The target is a bacterial ABM domain-containing protein.

Target sequence: MFTVLATLKLQPGKEEEAEAVLQELAARVEAEEPGTLAYIFHRVQNEPTRIVVFEVYRDEGAFDAHRRGVLREFLGRLGPLLDSGSTKIEVLERIAGFQRS

Starting nanobody, numbered sequentially along the chain: QVQLVESGGGLVQPGGSLRLSCAASGSTGNFYFQGWYRQAPGKQRELVAHIFIDGDIDYADSVKGRFTISRDNAKNTVYLQMNSLKPEDTAVYYCNELDIGRDPVNRGIMEMHFSWGQGTQVTVSS

Folding the sequences together gives this model.
Amino acid sequence: MFTVLATLKLQPGKEEEAEAVLQELAARVEAEEPGTLAYIFHRVQNEPTRIVVFEVYRDEGAFDAHRRGVLREFLGRLGPLLDSGSTKIEVLERIAGFQRS
Amino acid sequence: QVQLVESGGGLVQPGGSLRLSCAASGSTGNFYFQGWYRQAPGKQRELVAHIFIDGDIDYADSVKGRFTISRDNAKNTVYLQMNSLKPEDTAVYYCNELDIGRDPVNRGIMEMHFSWGQGTQVTVSS
């Protein structure tokens, strides 16, 4: 498994528009990327310009396929909605836990 | 910290050509994509073209066959060749970059820098 935690910084005042695009992106990923096992967008409470994304891929190759596939198709629509600045991506190793179905 | 400076904008007649340049300083050369966007008065900023580190290129449908994005790796510069210009191409053109870096202290963390240039005006008018 290849696990990613990402933070995005949205342009102030574009939060509603950005979240609509992210909802569409999530739906496309669910439909088209069987190698993407989890793909979950979170708004940070009381920080409307911060989105945290929890991502689980079957392997690093599935992560690369996501970036070259569905995500790439959305970059043109997302770019104007993002603020300039650093975005953090953390690659995580699972040590324990569960997810109920 | 990446800084992007656009140049090459100007006034041109319909059917004419311009070449835009985007010089990047502070870039690691390890980028996900570099691109050109444009914003016409009263409109939202829109994609014109992306170039990815592997050489793949995406164009907006409205510019396919007329515009060409390219990169000079030695100069750390991205170009947009604009041919067969139309009045609807009138806009401020912005370059951008998503640069990928790593924090050498915290392995497994990738700090990406999303940057916009200041823009260069392109006006297509008879």

The structures and binding effects described here all come from computation, not from measurement.

The first variant changes the nanobody's Tyr32 to Asn in CDR1 and Ile109 to Met in CDR3. Predicted affinity is far lower, and the model cannot place the binder reliably. Tyr32 had hydrogen-bonded to the backbone of the target's Arg67 and rested against Arg67, Leu71 and Leu75, while Ile109 only grazed the target. Losing the ring is the likelier cause, though the changes are not separated. The starting design remains the template, the best so far and the base for further changes.

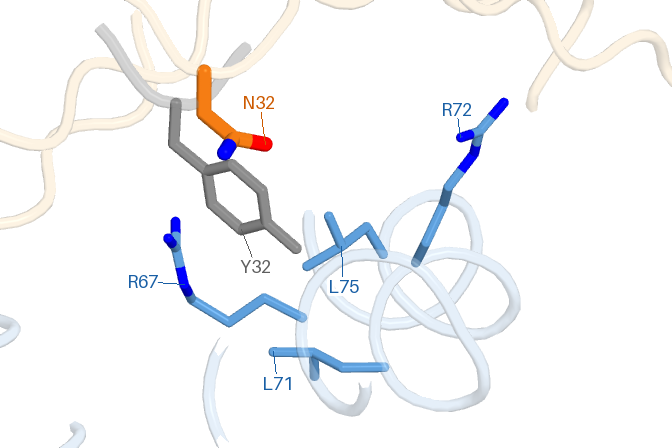
Tyr32 to Asn near Arg67, Leu71, Arg72 and Leu75, with the old side chain gray, the new one orange and target residues blue. The close-ups each come from a single predicted structure, whose polar contacts are dashed; the text follows the consensus of the predictions, so the two can differ.

Changing Phe33 to Asn in CDR1 and Phe52 to Tyr in CDR2 leaves predicted binding about the same. Both positions largely let go of the target's Leu75, but Tyr52 adds a hydrogen bond to its Arg72, and the binder's Leu98 moves against Leu75. The gains may offset the losses, and the template stays.

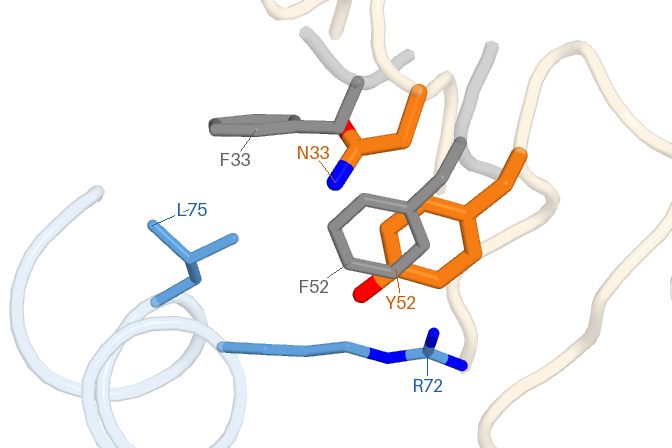
Phe52 to Tyr and Phe33 to Asn, with the target's Arg72 and Leu75.

Ile53 to Asp with Asp54 to Glu, both in CDR2, is predicted to boost binding. The longer Glu54 keeps the salt bridge to the target's Arg68 and now also lies against that residue. Asp53 makes no lasting contact, but extra negative charge plausibly suits this arginine-rich patch. This variant becomes the template.

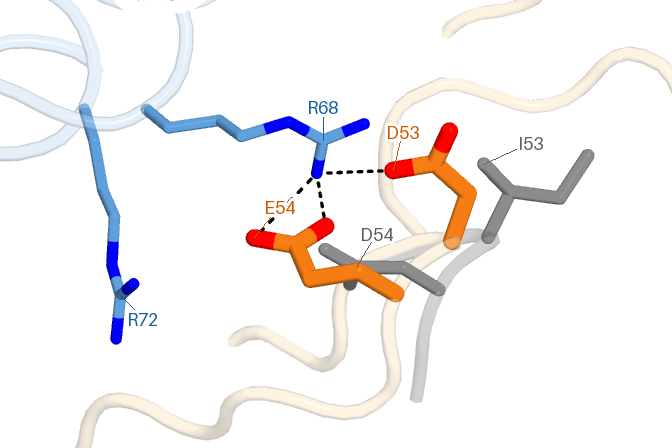
Asp54 to Glu and Ile53 to Asp, with the target's Arg68 and Arg72.

With Tyr32 to Leu and, in CDR3, His113 to Tyr, the nanobody is less likely to bind, by the model. Leu32 still meets the target's Arg67 but loses the backbone hydrogen bond and the contact with Leu75. Tyr113 trades a hydrogen bond to the target's Ser86 for contact with Lys88. Either loss could matter, and neither change is kept.

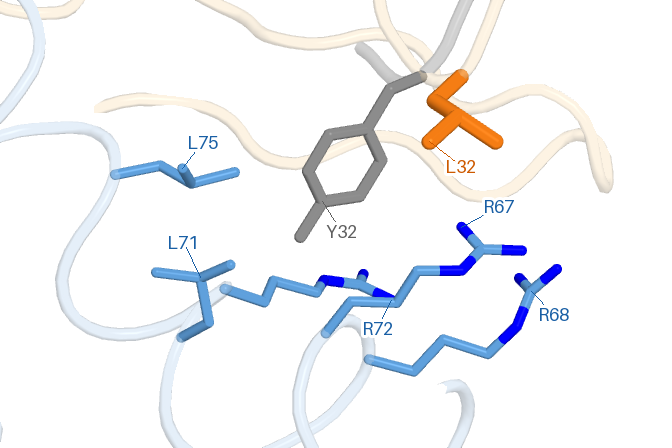
Tyr32 to Leu, with the target's Arg67, Arg68, Leu71, Arg72 and Leu75.

Phe52 to Met and Asp58 to Gln, in CDR2, are predicted to diminish binding sharply. Met52 still reaches the target's Arg72 and Leu75, but neutral Gln58 cannot keep the salt bridge to Arg72, and the binder's His50 slips off Leu75. A flexible chain may support this patch less well than a ring. The template is unchanged.

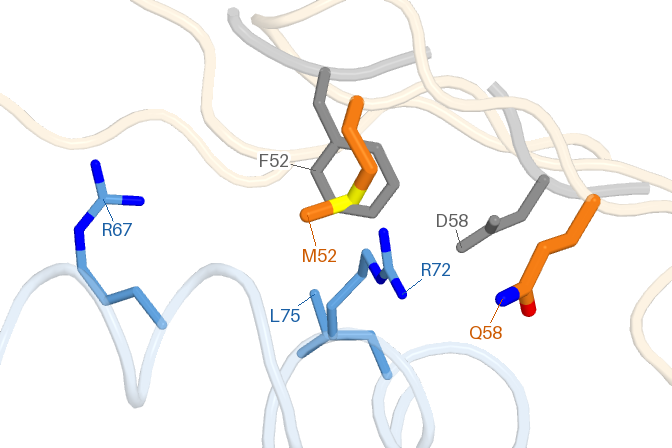
Phe52 to Met and Asp58 to Gln, with the target's Arg67, Arg72 and Leu75.

The next variant changes Phe31 to Leu in CDR1 and returns Glu54 to Asp. Predicted affinity is higher. Position 31 has no stable contact either way, while Asp54 now pairs with the target's Arg72 as well as Arg68. The binder's Asp53 also engages Arg72 as Asp58 releases it, and in CDR3, Arg102 pairs with the target's Glu60 and Met110 meets its Phe63. This rearrangement may explain the gain, and both changes enter the template.

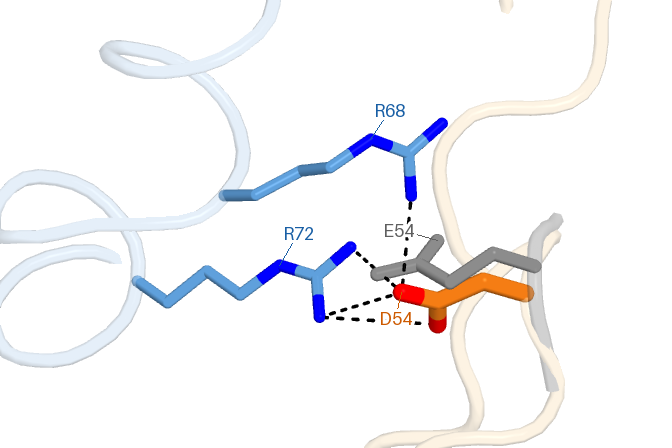
Glu54 to Asp, with the target's Arg68 and Arg72.

Asp53 to Glu, together with Met112 to Val in CDR3, makes binding more likely, by the model. Glu53 keeps the salt bridge to the target's Arg72 but not Arg68. Val112, like the methionine, bonds backbone to backbone with the target's Thr87 and touches Ile89. These contacts do not explain the gain, although valine's preference for extended strands could help. Both changes are carried forward.

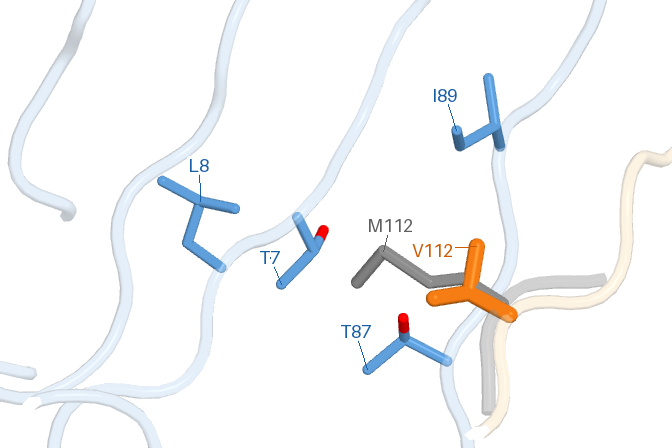
Met112 to Val, with the target's Thr7, Leu8, Thr87 and Ile89.

Predicted affinity falls steeply with Asp56 to Tyr in CDR2 and Phe114 to Ser in CDR3. Tyr56 touches the target's Arg72 without the former salt bridge. Ser114 loses both the contact with the target's Gly79 and the backbone bond to Gly85, and the framework's Tyr37 pulls away from Leu75 and Gly76 on the target. Serine is probably too small to fill in for the ring. The template stands.

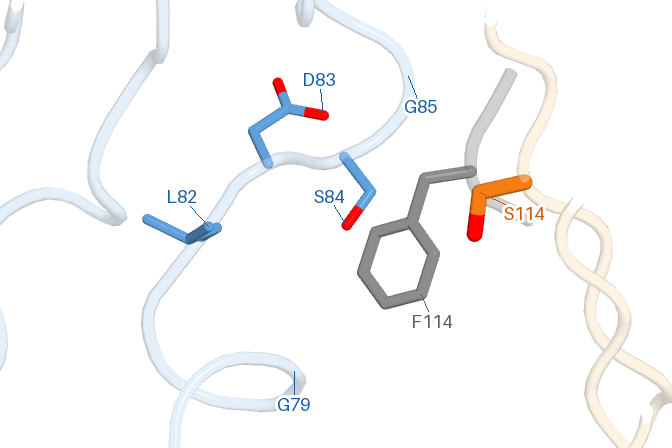
Phe114 to Ser, with the target's Gly79, Leu82, Asp83, Ser84 and Gly85.

Tyr32 to Phe with Glu53 to Tyr leaves the nanobody much less likely to bind, by the model. Phe32 still rests on the target's Arg67 and Leu75 but has no hydroxyl to bond with the Arg67 backbone. Tyr53 exchanges a salt bridge to the target's Arg72 for a hydrogen bond to Arg68. The variant is dropped, as is every variant so far that removes the Tyr32 hydroxyl, though the lost charge may share the blame.

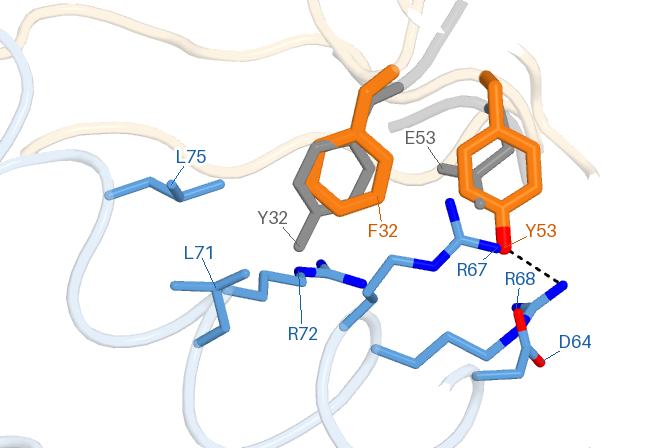
Tyr32 to Phe and Glu53 to Tyr, with the target's Asp64, Arg67, Arg68, Leu71, Arg72 and Leu75.

Asp56 to Gly and Met110 to Tyr make little difference to predicted affinity. Gly56 gives up the salt bridge to the target's Arg72. Tyr110 preserves the methionine's contacts with the target's Phe63, Ile89 and Val91 and adds a hydrogen bond to Glu60. The effects may cancel, or both may be small. The template stays.

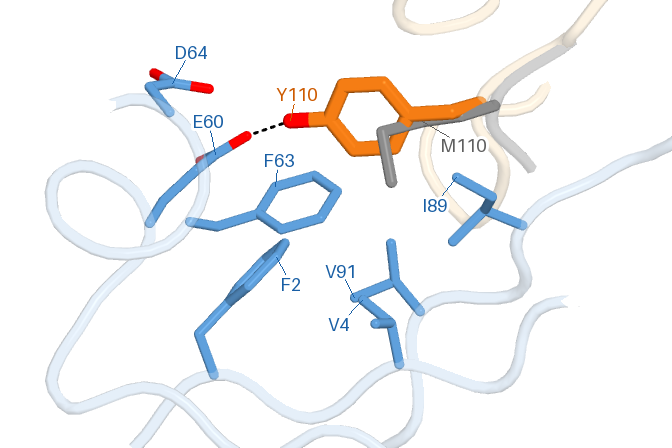
Met110 to Tyr, with the target's Phe2, Val4, Glu60, Phe63, Asp64, Ile89 and Val91.

Asp56 to Arg, paired with Val112 to Leu, is predicted to diminish binding greatly. Leu112 retains the backbone bond to the target's Thr87 and the contact with Ile89. Arg56, however, puts a positive charge beside the target's Arg72 where a salt bridge used to be. Repulsion is the likeliest explanation, and the pair is discarded.

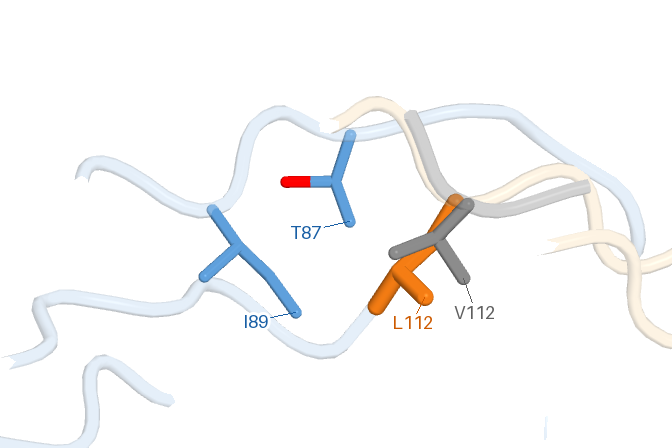
Val112 to Leu, with the target's Thr87 and Ile89.

For Asp54 to Tyr with Ile109 to Ser, predicted affinity is much lower. Tyr54 leans on the target's Arg68 but forms no salt bridge with it or Arg72. Ser109 loses the isoleucine's hold on the target's Lys88 and Glu90. Other binder acids pick up arginine partners, apparently without making up the difference. The template is retained.

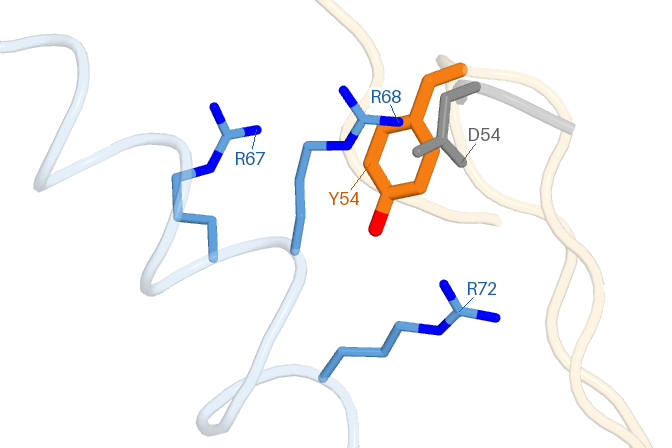
Asp54 to Tyr, with the target's Arg67, Arg68 and Arg72.

Ile109 to Thr with Met110 to Tyr is about as likely to bind as the template, by the model. Thr109 keeps contact with the target's Glu90 but not Lys88, and Tyr110 again bonds to its Glu60. Since Tyr110 has now appeared in two neutral pairings, it looks tolerated, with no clear benefit. Neither change is adopted.

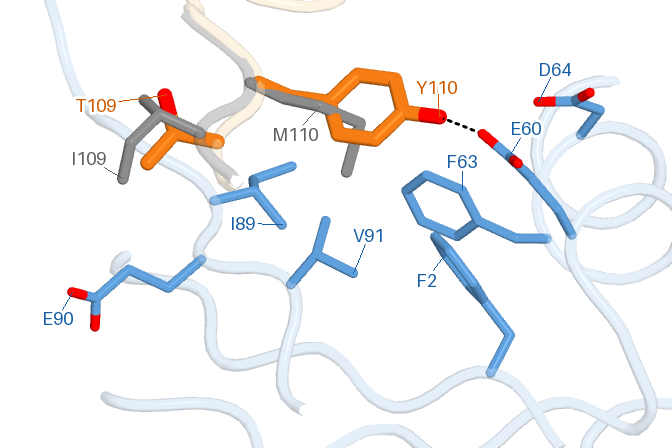
Met110 to Tyr and Ile109 to Thr, with the target's Phe2, Glu60, Phe63, Asp64, Ile89, Glu90 and Val91.

Asp56 to Tyr returns alongside Phe114 to Leu, and the pair is predicted to diminish binding. Tyr56 again lacks the salt bridge to the target's Arg72. Leu114 loses contact with the target's Gly79 and Ser84 but keeps the backbone bond to Gly85. The drop is smaller than with Ser114 and the same Tyr56, suggesting that hydrophobic bulk at 114 helps anchor the loop. The template holds.

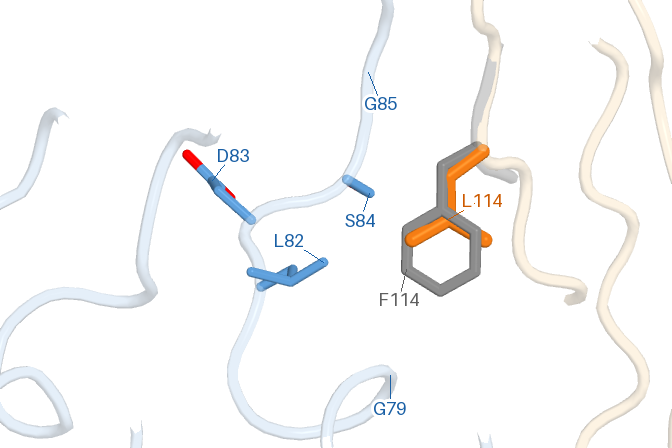
Phe114 to Leu, with the target's Gly79, Leu82, Asp83, Ser84 and Gly85.

Changing Phe33 to Met and, in CDR2, His50 to Asp makes binding far less likely, by the model. Both original rings sat against the target's Leu75, and neither replacement does. Asp50 only brushes the target's Gly76, and its charge probably fits poorly beside an oily patch. The changes are set aside.

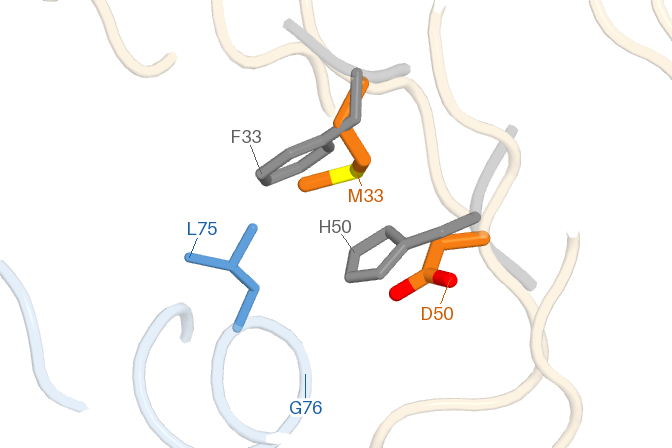
His50 to Asp and Phe33 to Met, with the target's Leu75 and Gly76.

Predicted affinity is lower with Phe52 to Trp and Val112 to Ala. Trp52 still covers the target's Arg72 and Leu75, and Ala112 keeps the links to its Thr87 and Ile89, so local contacts offer little explanation. Farther along CDR3, Arg102 and Met110 lose the target's Glu60 and Phe63, which may reflect a shifted loop. The template stays.

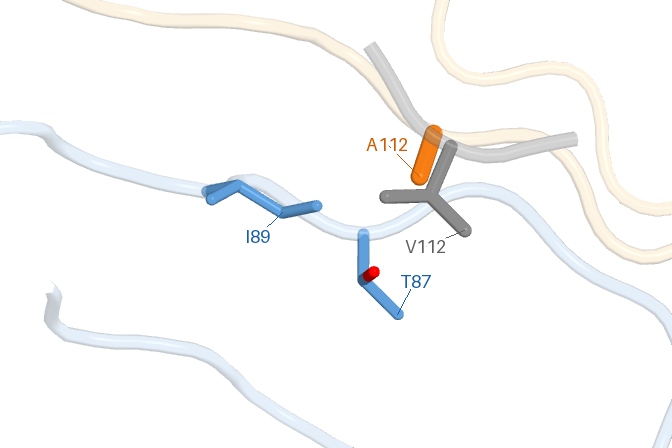
Val112 to Ala, with the target's Thr87 and Ile89.

Arg102 to Leu with Val112 to Ser is predicted to diminish binding. Leu102 cannot form the salt bridge to the target's Glu60. Ser112 keeps the backbone bond to the target's Thr87 but offers Ile89 a small, polar neighbor. Either could contribute, and the variant is not kept.

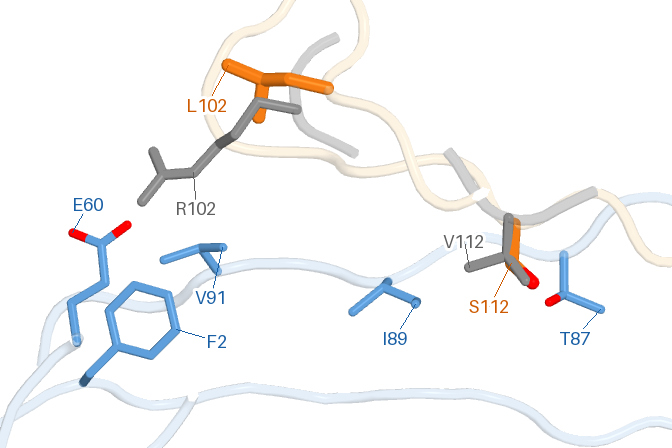
Val112 to Ser and Arg102 to Leu, with the target's Phe2, Glu60, Thr87, Ile89 and Val91.

The best design overall differs from the start by Phe31 to Leu, Ile53 to Glu and Met112 to Val. Its predicted affinity is far higher, and the model is confident of the interface.

Final sequence: QVQLVESGGGLVQPGGSLRLSCAASGSTGNLYFQGWYRQAPGKQRELVAHIFEDGDIDYADSVKGRFTISRDNAKNTVYLQMNSLKPEDTAVYYCNELDIGRDPVNRGIMEVHFSWGQGTQVTVSS

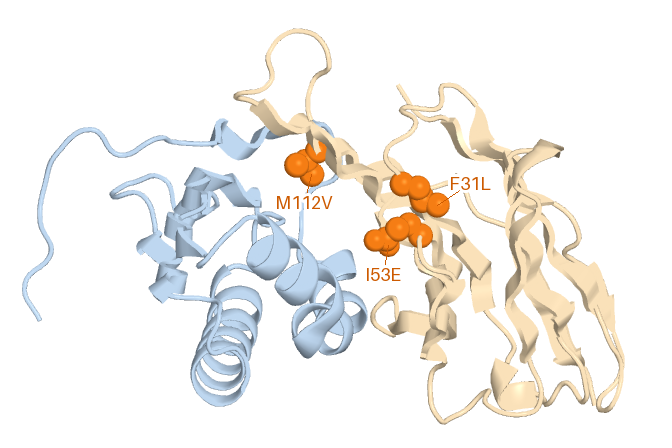
The whole final complex, with the target pale blue, the binder pale orange and side chains that differ from the start as orange spheres.

Although the changes came in pairs, which limits conclusions about any single residue, the predictions favor a consistent pattern. Around the target's Leu75 and Gly76, they favor ring side chains from the binder: Tyr32, Phe33, His50, Phe52 and the framework's Tyr37. The tyrosines also offer hydroxyls to the target's backbone. Facing the target's Arg68 and Arg72, they favor acids at binder positions 53, 54 and 56, though 56 can also be glycine alongside Tyr110.

In CDR3, the predictions favor backbone pairing from binder residues 108, 110, 112 and 114 along the target's stretch from Gly85 to Val91. The preferred side chains are Met or Tyr at 110, Val at 112 and Phe at 114, with Arg102 reaching the target's Glu60. They argue against a positive charge beside Arg72, tyrosine in place of the CDR2 acids, an acid beside Leu75, replacing Tyr32, and shrinking the side chain at 112 or 114.